Reading a nanobody interface on HypA

The surface covered by this nanobody combined an exposed strand, an adjoining loop and one face of a helix, offering charged side chains, open backbone and hydrophobic patches. It belonged to HypA, a nickel metallochaperone for hydrogenase maturation, from an unclassified member of Candidatus Omnitrophota. Every structure and every effect on binding described here was a computational judgment drawn from a predicted complex, and none was measured.

Target sequence, possibly a single domain of the protein: MHETHLIKNILKYLEEEEKVSSRKIRKVYIALSEFGGISREHFLEHYRQESRGSRWNNLDIEFKKRIFGPELEITRIDFNPLN

Starting nanobody (VHH): QVQLQESGGGLVQAGGSLRLSCAASGNTSSIYRTGWYRQAPGKERELVASIYSDGDTDYADSVKGRFTISRDNAKNTVYLQMNSLKPEDTAVYYCAAATVTDGRFVIFGGRNFDYWGQGTQVTVSS

Residues were numbered sequentially along each chain, without an antibody numbering scheme. In the starting model, the binder's CDR1 lay over the target's F68, G69 and P70, while CDR2 faced the target's K64, R66 and E73. Binder R33 also formed a salt bridge with that E73. CDR3 ran along target residues 71 to 74 and reached the helix carrying L6, N9, I10 and Y13. Each mutant was built on and compared with the reference, meaning the best design so far.

Mutant 1. The mutations were S29Q/V100F. Binder S29, in CDR1, only grazed the target's F68, while V100, in CDR3, rested against F68 and G69. The mutant was predicted to bind far less strongly than the reference and was dropped. It could not be placed reliably on the target, so there were no new contacts to read. A phenylalanine may have been too bulky where valine sat close to the target loop, although this pair alone could not separate the two mutations.

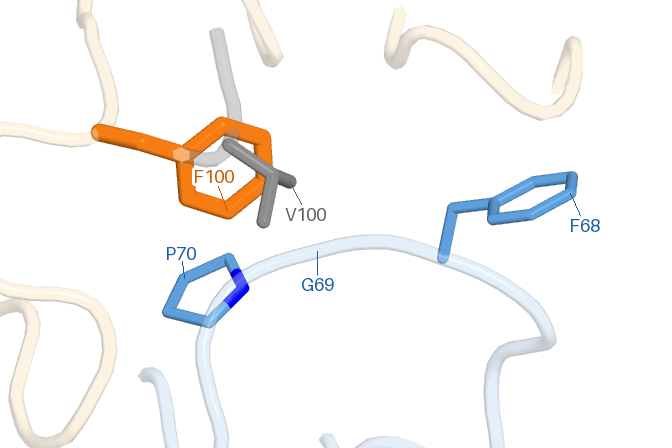
Binder mutation V100F beside target F68, G69 and P70, with the old side chain in gray, the new one in orange and target residues in blue. Throughout, dashed lines are the polar contacts of just the one model drawn; the description keeps to bonds found in a majority of the models.

Mutant 2. In the starting binder, Y32 of CDR1 covered the target's F68, G69 and P70, and D54 of CDR2 made a salt bridge with target R66. These were changed by Y32L/D54A. What followed for predicted binding was severe impairment, and the reference stood. No trustworthy arrangement of the complex emerged. Leucine lacks the broad face of an aromatic ring and alanine cannot pair with arginine, so either loss, or both, could have been responsible.

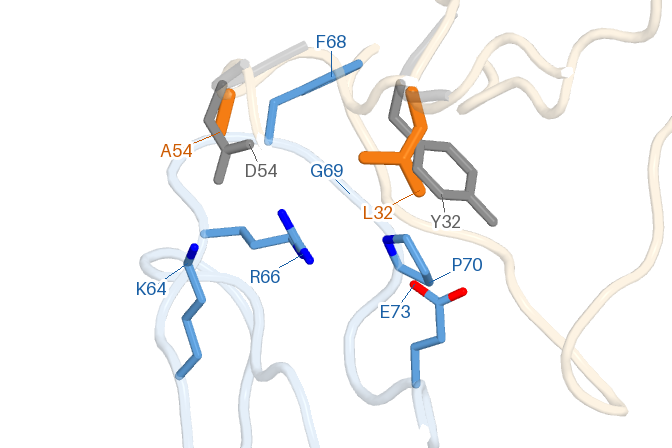
Y32L/D54A laid onto the earlier design's pose, near target K64, R66, F68, G69, P70 and E73.

Mutant 3. Y52E replaced a CDR2 tyrosine that lay against the target's R66 and E73 and hydrogen-bonded to E73. The modelled complex seemed just as tightly bound, and the mutation was not kept. The new glutamate formed salt bridges with target K64 and R66, while binder Y32 took over the tyrosine's contacts. However, binder D54 and D56 lost their pairing with R66, and binder R104 no longer packed against target E71. The gains and losses probably cancelled.

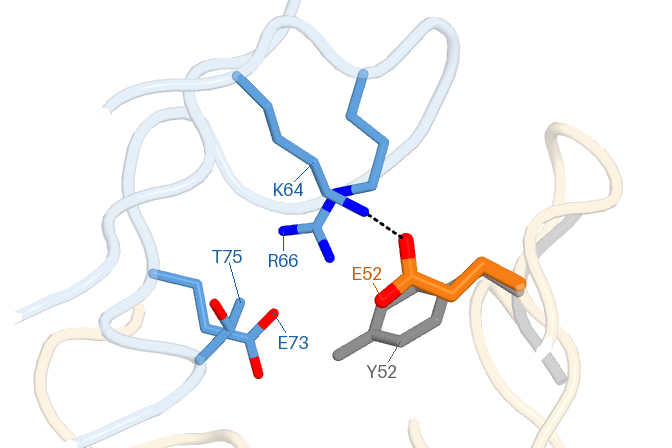
Y52E with target K64, R66, E73 and T75.

Mutant 4. Y52F/V100S removed the hydroxyl from binder Y52, the hydrogen-bond partner of target E73, and put a small polar residue in place of the valine on target F68 and G69. The computed effect on binding was strongly detrimental, so neither mutation was retained. The model found no dependable binding position. The missing hydrogen bond and the reduced hydrophobic surface were both plausible causes.

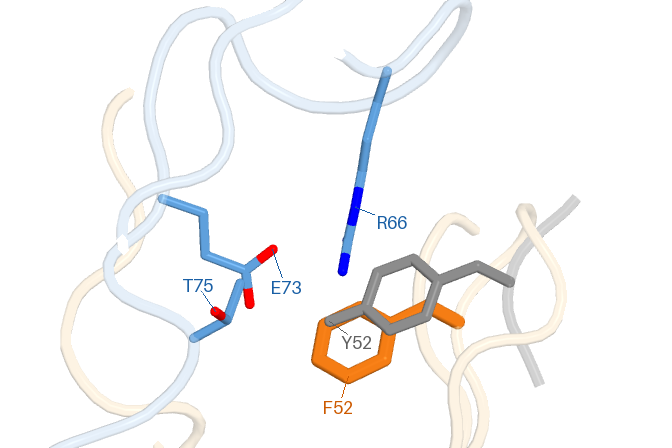
Y52F with target R66, E73 and T75.

Mutant 5. The pair S53Y/I107L altered CDR2 and CDR3. Binder S53 merely brushed the target's F68, whereas I107 lay against target P70 and E73 and made backbone hydrogen bonds with L72 and I74. Predicted affinity went up, and this mutant became the reference. Y53 now packed against the target's I67 and F68. L107 sat in a different place, against target N9, Y13 and I74, with a backbone hydrogen bond to Y13. Binder R104 took over from F105 the backbone bond to target E71, F105 reached target L6 and I38, and binder V106 left L6 and L72. CDR3 thus appeared to have slid along the target by about one residue. The gain could have come from the added aromatic packing, the shifted loop, or both.

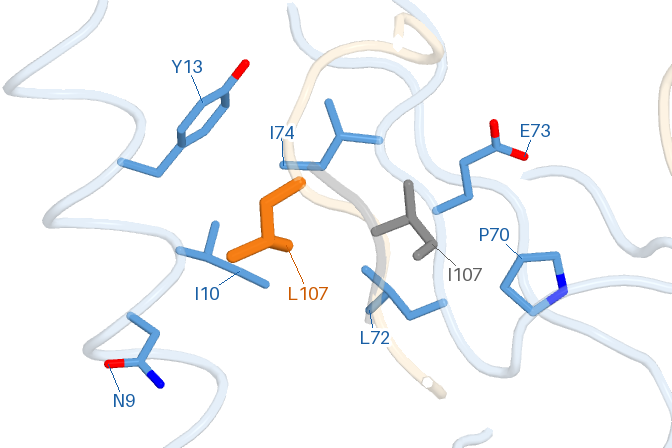
I107L with target N9, I10, Y13, P70, L72, E73 and I74.

Mutant 6. F108H changed a CDR3 phenylalanine that, in the new reference, had only glancing contact with the target's Y13 and I74. The nanobody's predicted grip tightened, and H108 was carried forward. The histidine packed against Y13, although binder G109 lost a backbone hydrogen bond to target I74. A smaller, more polar ring may have suited this partly exposed position better. Because the mutation was made alone, the improvement could be assigned to it.

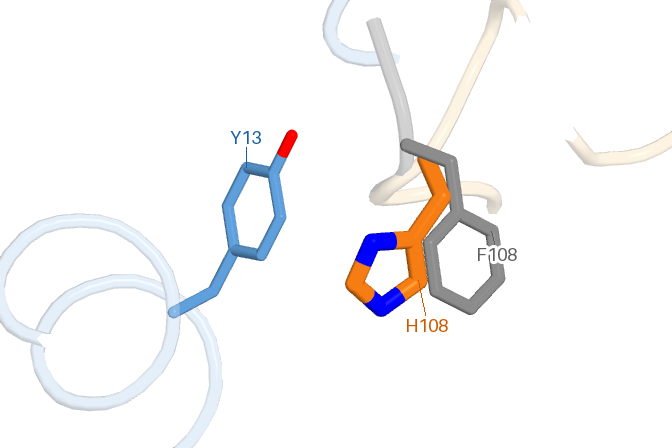
F108H beside target Y13.

Mutant 7. G110A added a methyl group at a CDR3 position with no lasting contact with the target. The mutant seemed, in the model, to bind about as strongly as the reference, which was retained. The alanine made no stable contact either. Binder G109 regained its backbone bond with target I74, while binder Y52 stopped packing against target E73, and these small adjustments may have offset each other.

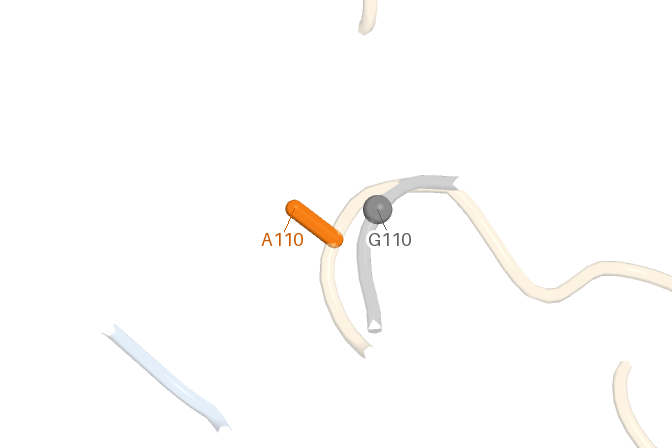
G110A, with no target residue close enough to be drawn.

Mutant 8. Three positions were changed by S30T/I31M/L107E. Binder S30 and I31, in CDR1, only skimmed the target's F68. Binder L107 nestled among target N9, I10, Y13 and I74 and had a backbone hydrogen bond to Y13. The predicted result was a large impairment, and all three mutations were discarded. The mutant had no reliable position on the target. Placing a charge in a mostly hydrophobic site is costly, which made L107E the likeliest cause, though the CDR1 mutations could not be excluded.

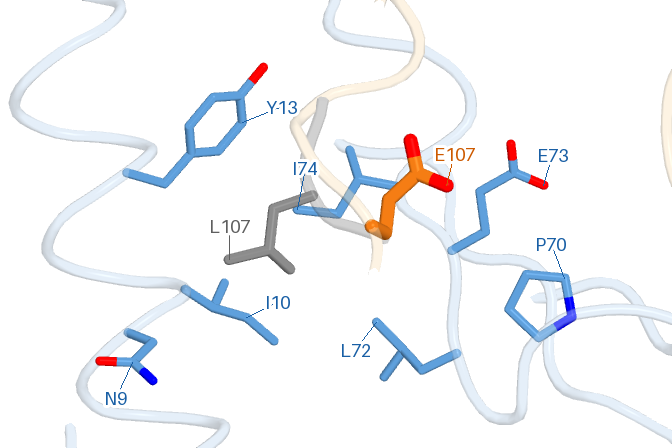
L107E laid onto the earlier design's pose, among target N9, I10, Y13, P70, L72, E73 and I74.

Mutant 9. Both mutations in D102S/R104K lay in CDR3. Binder D102 had no persistent target contact, and R104 used its backbone to hydrogen-bond with the target's E71 and L72. The modelled complex seemed more tightly bound, making this the new reference. S102 still stayed clear of the target, and K104 kept the backbone bond to E71 but not the one to L72. The contacts did not explain the improvement.

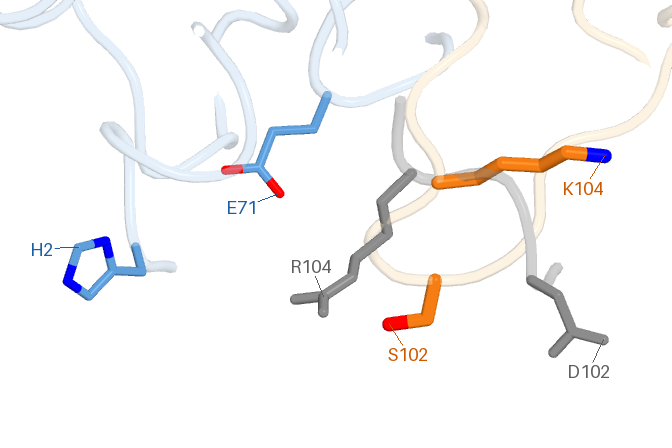
R104K and D102S near target H2 and E71.

Mutant 10. G110A was tried on the updated reference, where the binder's glycine still had no settled contact with the target. Its predicted effect on binding was neutral, and glycine stayed. The alanine just reached the target's I74 and T75, and binder Y52 again lost its packing against target E73. Position 110 seemed too peripheral for a methyl group to matter.

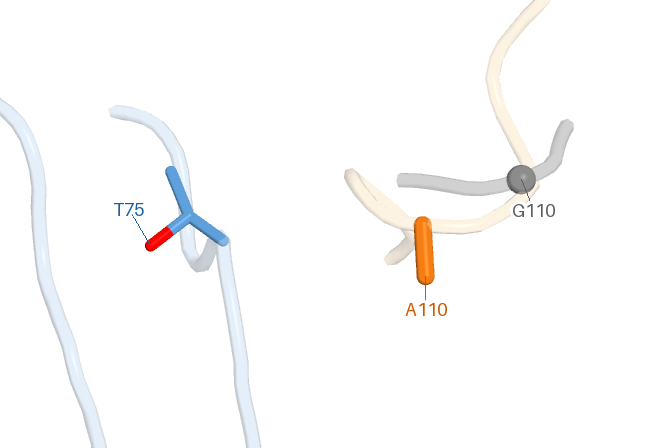
G110A near target T75.

Mutant 11. Y53S/K104F restored the original serine in place of binder Y53, which lay on the target's I67 and F68, and replaced the lysine whose backbone bonded to target E71. Predicted affinity went down sharply, and the reference was unchanged. S53 made only faint contact with F68, while F104 preserved the backbone bond. The visible loss was therefore at position 53, suggesting that the ring there mattered. A cost from putting phenylalanine in place of a positive charge near E71 also remained possible.

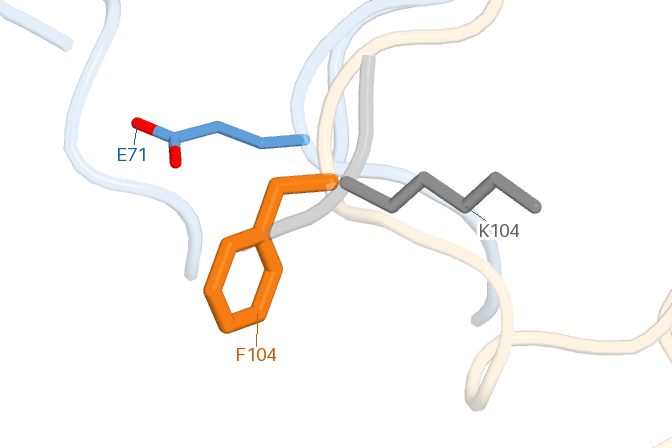
K104F beside target E71.

Mutant 12. Y53F/L107K took the hydroxyl off the binder tyrosine on target I67 and F68, and put a lysine in place of the leucine among target N9, I10, Y13 and I74. The modelled grip loosened, and the mutant was set aside. F53 kept the tyrosine's packing, but K107 retained only its packing against Y13. Binder F105 moved away from target E71 toward N9, I10 and Y13, and binder K104 lost its backbone bond to E71. The charged lysine probably fitted the leucine's site poorly and unsettled the loop.

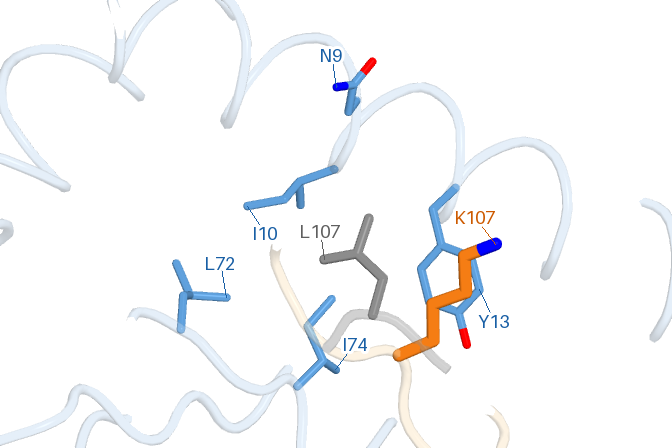
L107K with target N9, I10, Y13, L72 and I74.

Mutant 13. Y32D/L107V changed the binder ring covering target F68, G69 and P70, together with the leucine lodged between the target's helix and I74. The mutant was expected to bind far less strongly than the reference and was not kept. No convincing complex was obtained. Aspartate is a poor partner for a nonpolar loop, and the shorter valine may not have filled the leucine's place. Either could have accounted for the result.

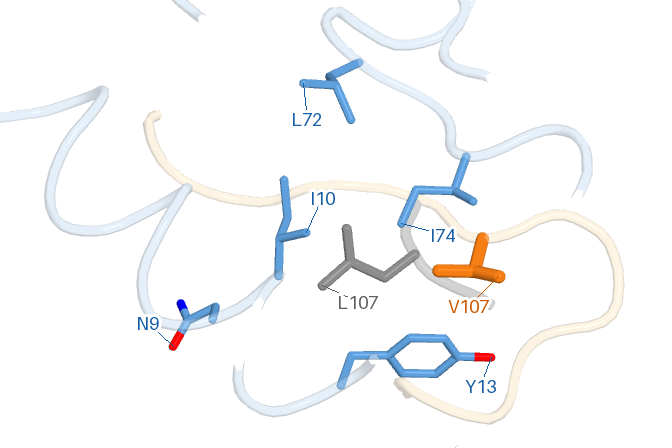
L107V with target N9, I10, Y13, L72 and I74.

Mutant 14. The binder was changed by S29Q/G103P/F105I. Its S29 and G103 lightly touched the target's F68 and E71, respectively, while F105 lay against target M1, L6, I38 and E71. Predicted binding was enhanced, and the mutant became the reference. Q29 and P103 remained marginal contacts, and I105 packed against target L6 and L72. Binder V100 and K104 gained packing on target P70, while V100 left target F68 and binder L107 left target N9 and I10. Isoleucine may have fitted the two leucines well, and proline may have stiffened the loop, but no single mutation could be credited. The tolerance of S29Q here pointed to V100F as the trouble in mutant 1, although the backgrounds differed.

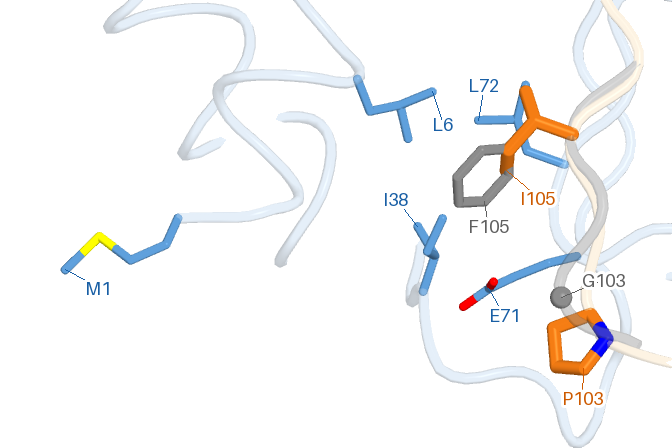
F105I and G103P with target M1, L6, I38, E71 and L72.

Mutant 15. Y53L/D54W altered neighbors in the binder's CDR2: the tyrosine on target I67 and F68, and the aspartate paired with target R66. The modelled complex seemed much more loosely bound, and the reference stood. L53 reached F68 but not I67, and W54 lay against R66 without a salt bridge. Binder Y52 also lost its packing on R66, and binder D56 its salt bridge with target K64. Tryptophan's bulk probably disturbed the charged network, while leucine covered less of the loop.

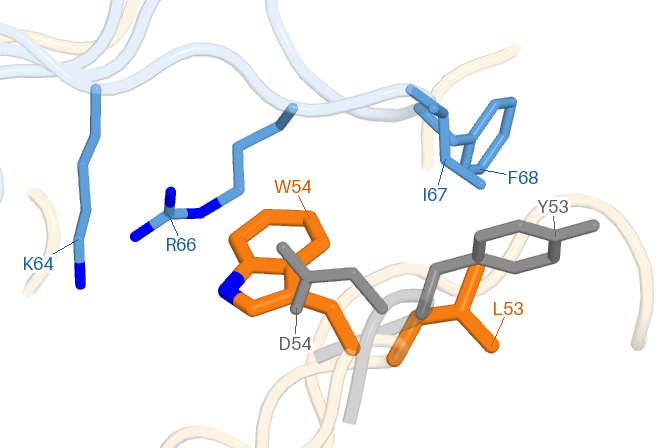
D54W and Y53L with target K64, R66, I67 and F68.

Mutant 16. Y52L, made alone, replaced the binder tyrosine that packed against target R66 and E73 and hydrogen-bonded to E73. The computed effect on binding was highly detrimental, and tyrosine was kept. The mutant could not be positioned with any certainty. Since glutamate had been tolerated here in the starting design, an aromatic ring did not seem essential. The position more likely needed a polar group able to engage the charged residues opposite, which leucine lacked, as did the phenylalanine of mutant 4.

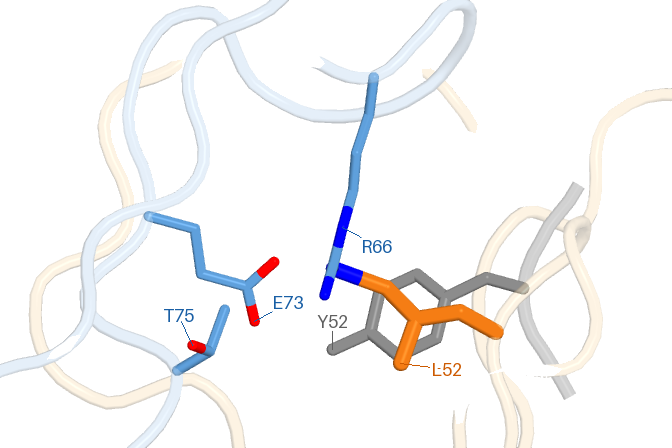
Y52L with target R66, E73 and T75.

The best design overall was mutant 14, carrying S29Q/S53Y/D102S/G103P/R104K/F105I/I107L/F108H relative to the start. It was predicted to bind far better than the starting nanobody, and its interface was modelled with confidence.

Final sequence: QVQLQESGGGLVQAGGSLRLSCAASGNTQSIYRTGWYRQAPGKERELVASIYYDGDTDYADSVKGRFTISRDNAKNTVYLQMNSLKPEDTAVYYCAAATVTSPKIVLHGGRNFDYWGQGTQVTVSS

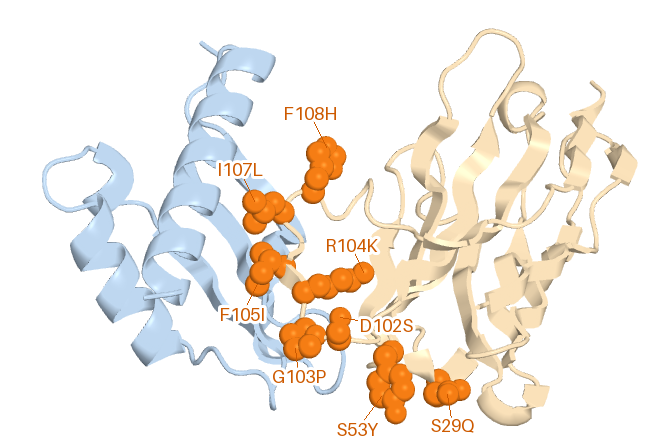
The whole final complex, with the target in pale blue, the binder in pale orange and side chains that differ from the start as orange spheres.

Against the target's charged patch of K64, R66 and E73, the predictions favored complementary binder residues: aspartates at 54 and 56, arginine at 33, and a polar partner at 52, where tyrosine and glutamate performed alike. Over the target loop from I67 to P70, they favored aromatic rings at binder positions 32 and 53 and a compact valine at 100. In CDR3, the favored arrangement paired the backbone of binder K104 and V106 with target E71, L72 and I74. It also set hydrophobic I105 against target L6 and L72, L107 against target Y13 and I74, and H108 against Y13.

The predictions argued against leucine at binder position 52. Less directly, because these mutations came with others, they disfavored a charge or a shorter side chain at 107, loss of the ring at 32 or 53, loss of the acid at 54, and a much larger or a polar residue at 100.